User: The target is a GreA/GreB family elongation factor from a Verrucomicrobiaceae bacterium, possibly just one domain of it.

Target sequence: MKSQIVINRADRAHLESLLSGQIPPPLPDPDQQQLLGTLLAAATVVREGHTRELRHVGLHDRVTLVSPKDSRDFYKFSIVLPREADIDAEHISILTPLCLAVLGRACGQVVTWNIPSGVREMRIISIEKAGTLAAA

Starting minibinder, 72 residues: MSEELKRLLKELVEEVKKVPPIRSEKEWREVRARIMKKLTPSRLAELSEEDWEIFVWMEEELSRKKIEEARQ

This is the structural model for those sequences.
Amino acid sequence: MKSQIVINRADRAHLESLLSGQIPPPLPDPDQQQLLGTLLAAATVVREGHTRELRHVGLHDRVTLVSPKDSRDFYKFSIVLPREADIDAEHISILTPLCLAVLGRACGQVVTWNIPSGVREMRIISIEKAGTLAAA
Amino acid sequence: MSEELKRLLKELVEEVKKVPPIRSEKEWREVRARIMKKLTPSRLAELSEEDWEIFVWMEEELSRKKIEEARQ
Repeated sequence: MKSQIVINRADRAHLESLLSGQIPPPLPDPDQQQLLGTLLAAATVVREGHTRELRHVGLHDRVTLVSPKDSRDFYKFSIVLPREADIDAEHISILTPLCLAVLGRACGQVVTWNIPSGVREMRIISIEKAGTLAAA
Repeated sequence: MSEELKRLLKELVEEVKKVPPIRSEKEWREVRARIMKKLTPSRLAELSEEDWEIFVWMEEELSRKKIEEARQ
């Protein structure tokens, strides 16, 4: 079965707020707006705590990626709202190509996104669901 | 390839098969966590493509255990 994008209701509301511009900057540019709109249109929305949601990347989750080609090439980060971004703390904005590639995807999926040197390819190997990381 | 990891996967598959239907979301989460936490990030990074298919099967099977009697 082709994997699906699954997000919870709170995450849908956050994405809609980003598109509406009713949150503090930084706001999505036109390309990011189109990607968000496409994601929202494709997503299956589930209640918080649904078994399917637990298997899929959500806002404020801590995600571990590993290259399928080299298990030592890994990256661990948290997905956050744009105003919460702090690259020194590995808090990566939901608007980045990386986060747009993983949001709503499940463990075991290989994802790709553009970087200056080409296309980065990594597998989602672990998702630590946020229980208490508050969206301010 | 680690023989220890392959043996662990086989053991976890059998544990998943033995999980009874679970009504409580809290109990389901506890059971899933107990089984899947044995696959630490370092172990997950070592999985082959074939082993990832086993991992996905385990997660889907665990999901199937949750709902059947709690949909009411």

What site does the binder occupy?

Expert: It lies across a mix of helix, strand and loop. On binder helix 2, W28 and R29 meet target L54, and E25 pairs with target R47. Helix 3 rests on target V66 and I125. On helix 4, W52 lies against target G108, R123 and I125, while E49 and E59 reach target R123 and R55, respectively. These structures, and every change in binding discussed here, are predictions rather than measurements.

User: What does L44->M + S63->T do to the binder? L44 in helix 3 rests on target I125, and S63 in helix 4 grazes target T51.

Expert: The mutant ranks far lower than the start, which remains the running best. It cannot be placed reliably on the target. Threonine's branched side chain may suit the helix poorly, but this pair alone cannot show which mutation is responsible.

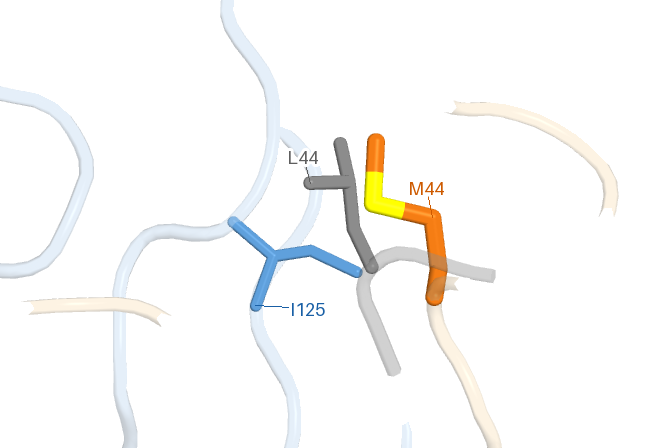
L44->M is overlaid on the earlier pose beside target I125, with the old side chain gray, the new one orange and the target blue. In every panel, a dashed line is a polar contact in that particular model; a bond that most other predictions lack is treated as absent in the text.

User: And L44->M alone, at that same contact with target I125?

Expert: It is a better predicted binder and becomes the running best. M44 only brushes target I125, but binder W52 gains contact with target C107, and binder E68 forms a salt bridge with target R47. Flexible methionine may let the neighbouring helix settle. This also points to S63->T as the liability in the previous pair.

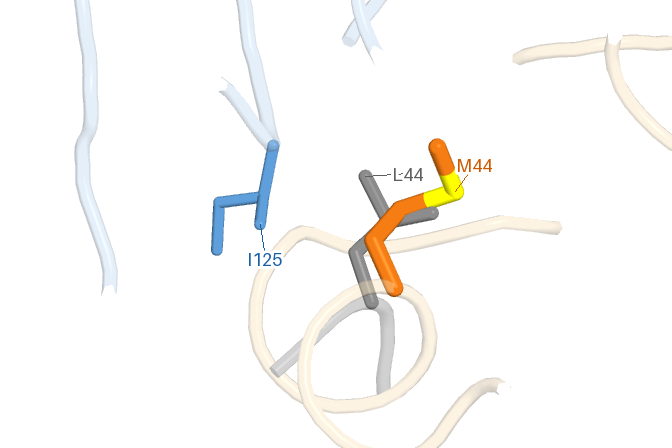
L44->M is shown beside target I125.

User: What about M36->L + E60->I? M36 in helix 2 has no lasting target contact, and E60 in helix 4 skims target M1 and R55.

Expert: This pair is predicted to bind far worse, with no dependable bound arrangement. Removing an acid near target R55 could be costly, as could disturbing the binder's own packing at position 36.

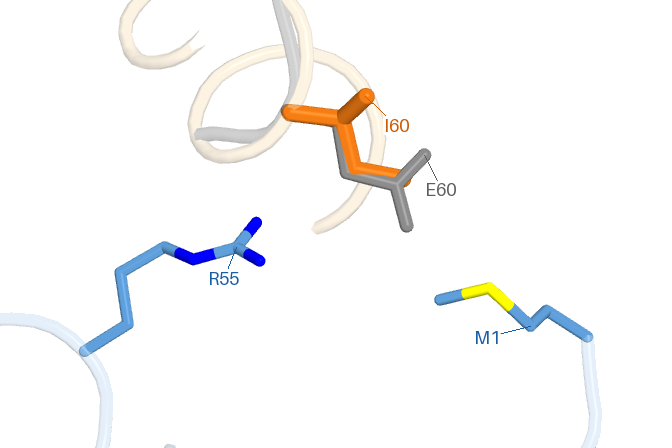
E60->I is overlaid on the earlier pose near target M1 and R55.

User: Binder W52 now touches target C107, G108, R123 and I125. How does W52->Y fare?

Expert: It ranks far lower, and its placement becomes uncertain. Tyrosine is aromatic too, but probably cannot span this patch as tryptophan's double ring does. Target G108 has no side chain, which plausibly leaves room for a broad, flat partner.

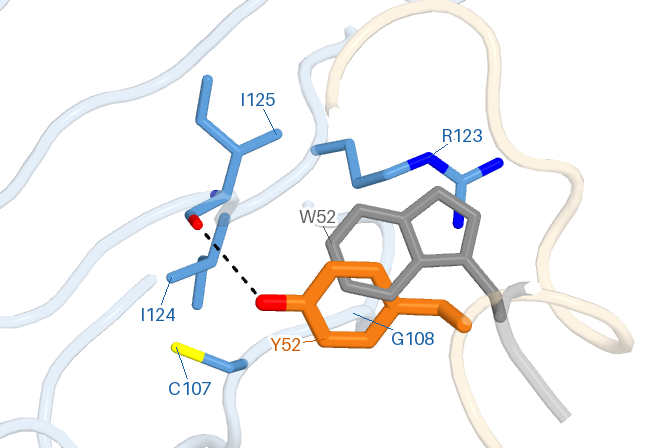
W52->Y is shown with target C107, G108, R123, I124 and I125.

User: What happens with F55->W + E59->R? In helix 4, F55 lies against target C107 and E59 against target R55.

Expert: The result is a much poorer predicted binder with no well-defined docking. Arginine may repel target R55, and tryptophan may be too bulky beside target C107, but the two effects are not separated.

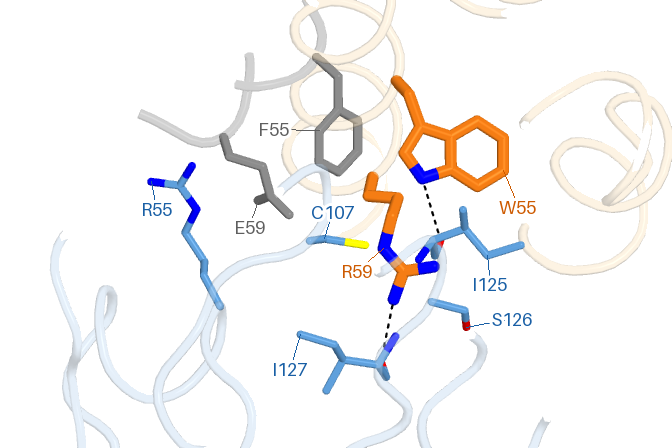
F55->W + E59->R is shown with target R55, C107, I125, S126 and I127.

User: And P21->V, in a binder loop with no regular target contact?

Expert: It ranks lower. Valine makes no regular contact either, so the interface offers no explanation. Proline's rigidity may help shape the loop.

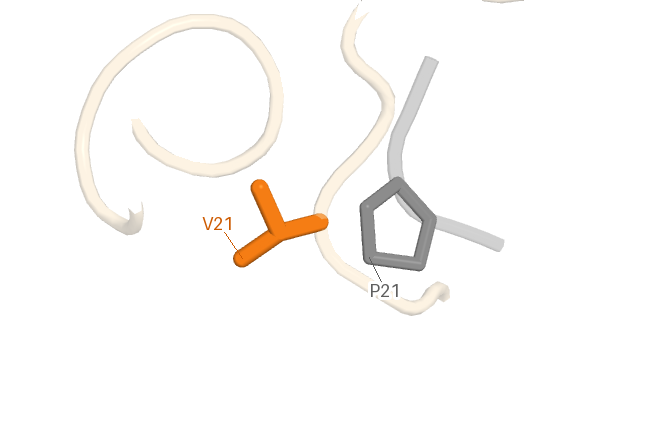
P21->V is shown with no target residue near enough to draw.

User: R32 in binder helix 2 lightly touches target L54 and R55. What does R32->E do?

Expert: The mutant is predicted to bind much worse. E32 holds no contact with the target, although binder W28 gains target R55 and binder V56 gains target M1. An acid near an arginine need not form a salt bridge, and the shorter side chain may simply fail to reach.

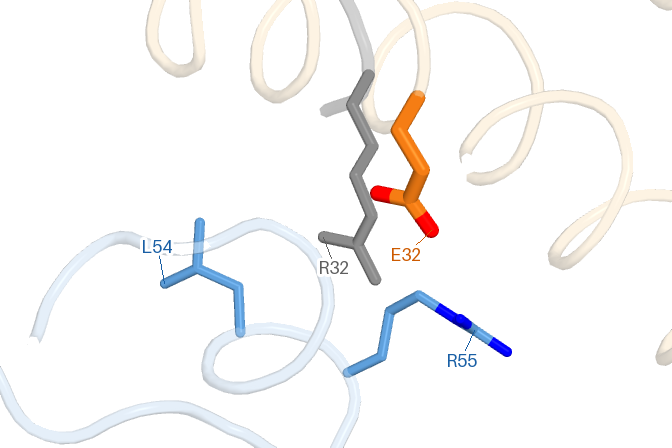
R32->E is shown beside target L54 and R55.

User: How about V56->I + E59->K in helix 4? V56 grazes target R55 and C107, while E59 rests on target R55.

Expert: It ranks far lower, and no reliable complex emerges. Position 59 again brings a positive charge toward target R55, which suggests repulsion, though crowding by isoleucine could contribute.

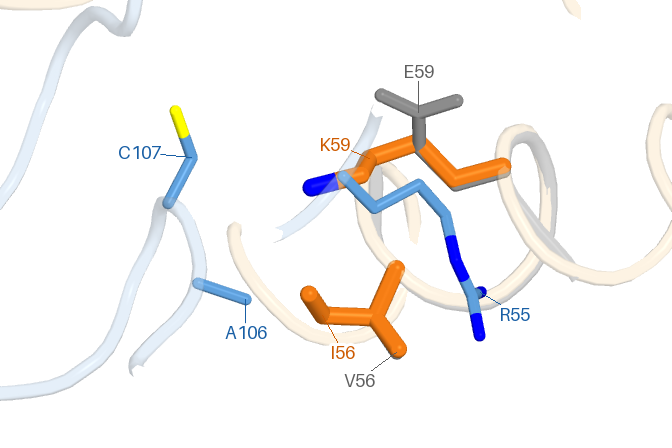
V56->I + E59->K is overlaid on the earlier pose near target R55, A106 and C107.

User: And A33->E + E49->Q? A33 in helix 2 has no persistent target contact, and E49 forms a salt bridge with target R123.

Expert: This is a far poorer predicted binder, whose position on the target is unresolved. Glutamine keeps glutamate's size but lacks the charge for that bridge. That is a plausible cause, although A33->E may also matter.

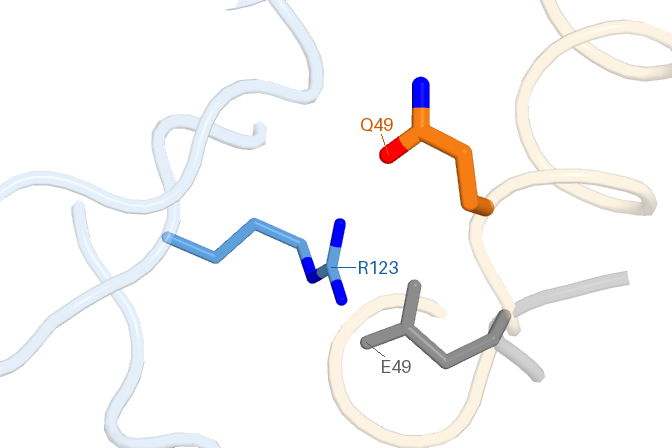
E49->Q is shown beside target R123.

User: What about P41->E + E60->D? P41 in helix 3 skims target I125 and S126, and E60 skims target M1 and R55.

Expert: The pair ranks higher, and both mutations join M44 in the running best. E41 hydrogen-bonds to target T64 and S126, packs against both, and forms a salt bridge with target K76. D60 forms another with target R55. Each acid appears to find complementary partners, so neither earns sole credit.

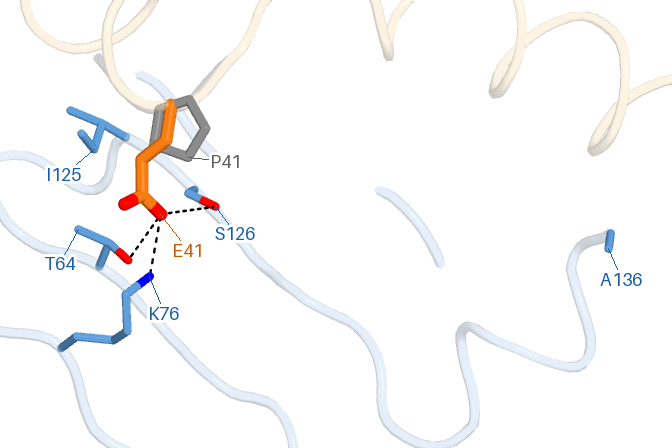
P41->E is shown with target T64, K76, I125, S126 and A136.

User: How does E30->D + A45->S fare? E30 in helix 2 has no lasting target contact, and A45 in helix 3 now brushes target S71 and I125.

Expert: It is predicted to bind far worse and has no trustworthy placement. Both replacements favor helices less than the originals, and serine adds polarity near a hydrophobic patch. Either effect could account for the drop.

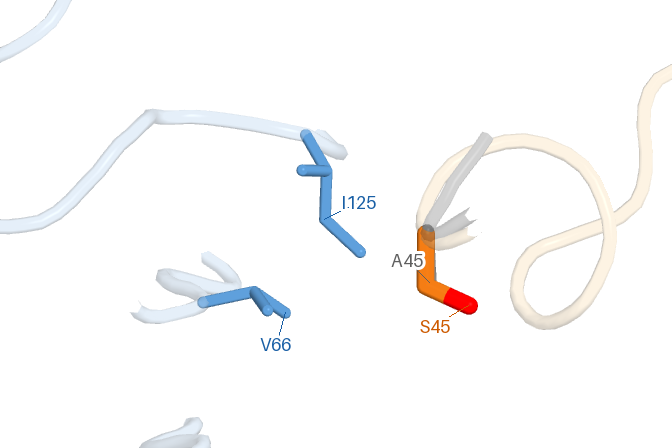
A45->S is overlaid on the earlier pose near target V66 and I125.

User: And E25->D + F55->L? E25 pairs with target R47 and rests on target G49, while F55 contacts target C107.

Expert: This mutant ranks much lower. D25 keeps the salt bridge but not the contact with target G49, and L55 loses touch with the target. The binder shifts, and its E41 stops packing against target T64 and S126. The smaller side chains may no longer hold it in register.

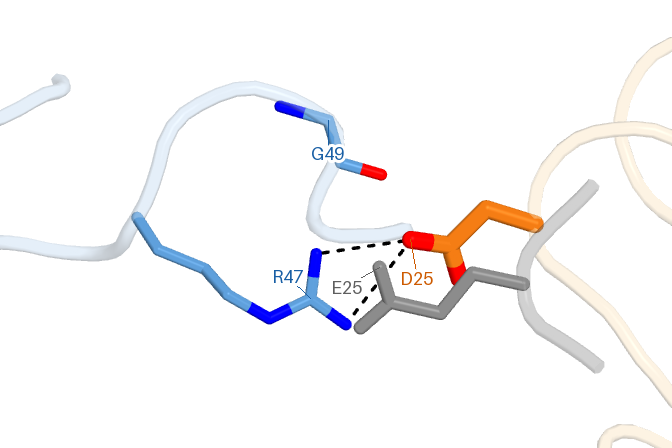
E25->D is shown beside target R47 and G49.

User: What does E25->V + S63->E do? E25 has those same contacts, and S63 now hydrogen-bonds to target R55.

Expert: It is predicted to bind better, and both mutations enter the running best. V25 grazes target G49, T51 and L54, while E63 lies against target T51 and forms a salt bridge with target R55. Binder W28 gains packing on that arginine as binder E59 loses it, and binder E41 loses packing on target T64. The new bridge may drive the gain, though valine could help too. The bridge from position 25 to target R47 appears dispensable here.

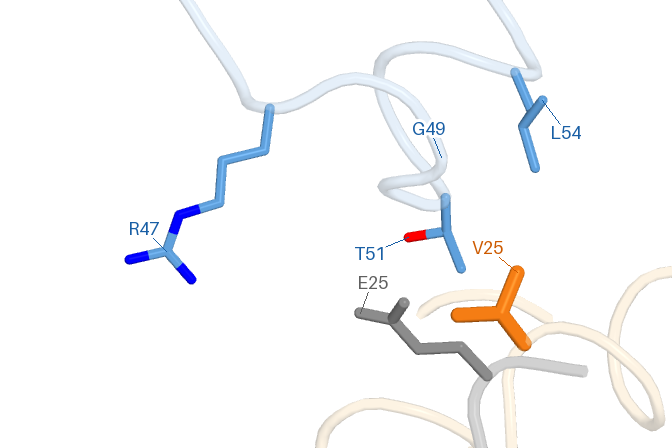
E25->V is shown with target R47, G49, T51 and L54.

User: And K18->R, in helix 1, with no regular target contact?

Expert: It ranks about the same, so the running best keeps K18. Arginine also stays off the target and preserves the charge, which probably explains the tie.

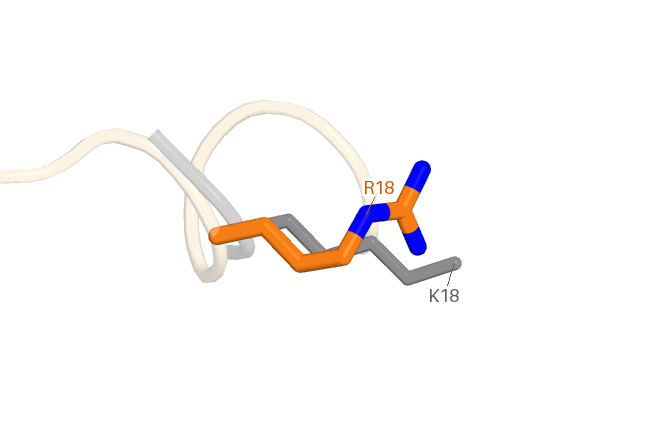
K18->R is shown with no target residue within drawing range.

User: What about W28->F + F55->Y? W28 lies across target T51, L54 and R55, and F55 against target C107.

Expert: It is a poorer predicted binder. F28 keeps target T51 and L54 but loses target R55, while Y55 retains target C107. Binder R32, E41 and E59 gain packing on target L54, T64 and R55, respectively, apparently without compensating. The smaller ring at 28 or the added hydroxyl at 55 could be responsible.

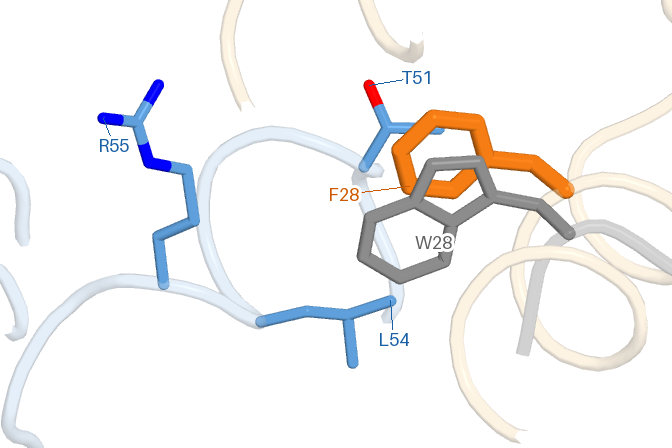
W28->F is shown with target T51, L54 and R55.

User: How does I35->V + E59->D fare? I35 in helix 2 has no persistent target contact, and E59 now only brushes target R55.

Expert: It ranks far lower, with no reliable bound arrangement. Those sparse contacts do not explain so large a drop. Valine may weaken the binder's internal packing, or aspartate may destabilize helix 4.

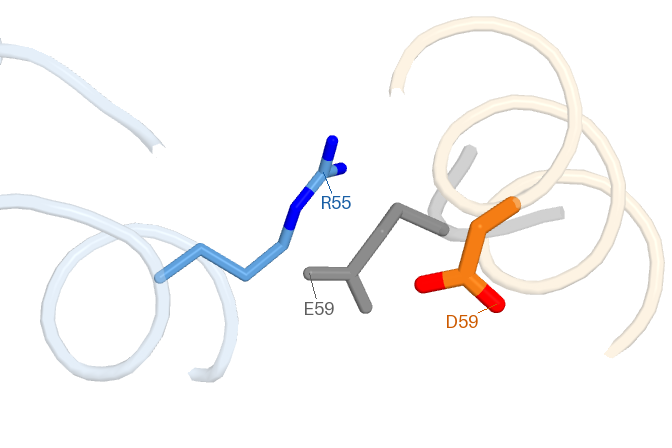
E59->D is overlaid on the earlier pose beside target R55.

User: Which design is best overall?

Expert: The one carrying E25->V + P41->E + L44->M + E60->D + S63->E. It is predicted to bind far better than the start, and its interface is modelled with confidence.

Its sequence: MSEELKRLLKELVEEVKKVPPIRSVKEWREVRARIMKKLTESRMAELSEEDWEIFVWMEDELERKKIEEARQ

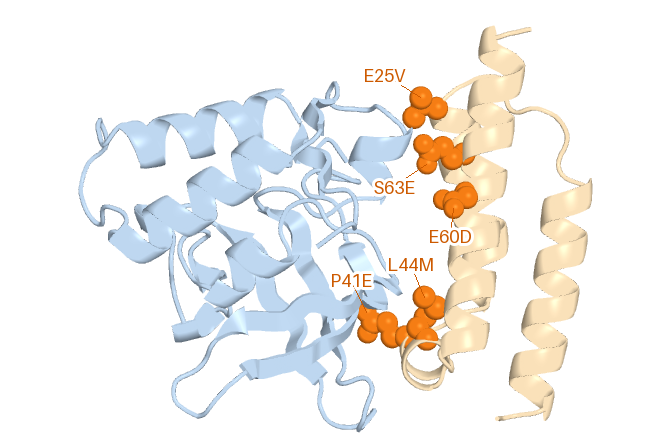
The whole final complex shows the target in pale blue, the binder in pale orange and the side chains that differ from the start as orange spheres.

User: What does this target want from a binder?

Expert: The predictions favor aromatic anchors flanked by acids. Binder W52 covers target C107, G108, R123 and I125, with binder F55 also on target C107. Binder W28 spans target T51, L54 and R55, with binder R29 also on target L54. Nonpolar M44 and small A45 on the binder meet target I125 and V66, respectively.

Among the binder's acids, E49 pairs with target R123, and D60 and E63 with target R55. Binder E41 engages target T64, S126 and K76, despite the like charge of target E128 nearby. Placement seems to matter as much as charge, since R32->E ranks far lower.

The predictions argue against tyrosine at binder position 52, valine at 21 and, alongside M44, threonine at 63. With less certainty, because the mutations come in pairs, they also favor keeping binder W28, A45, E49, F55 and E59, and avoiding new positive charge beside target R55.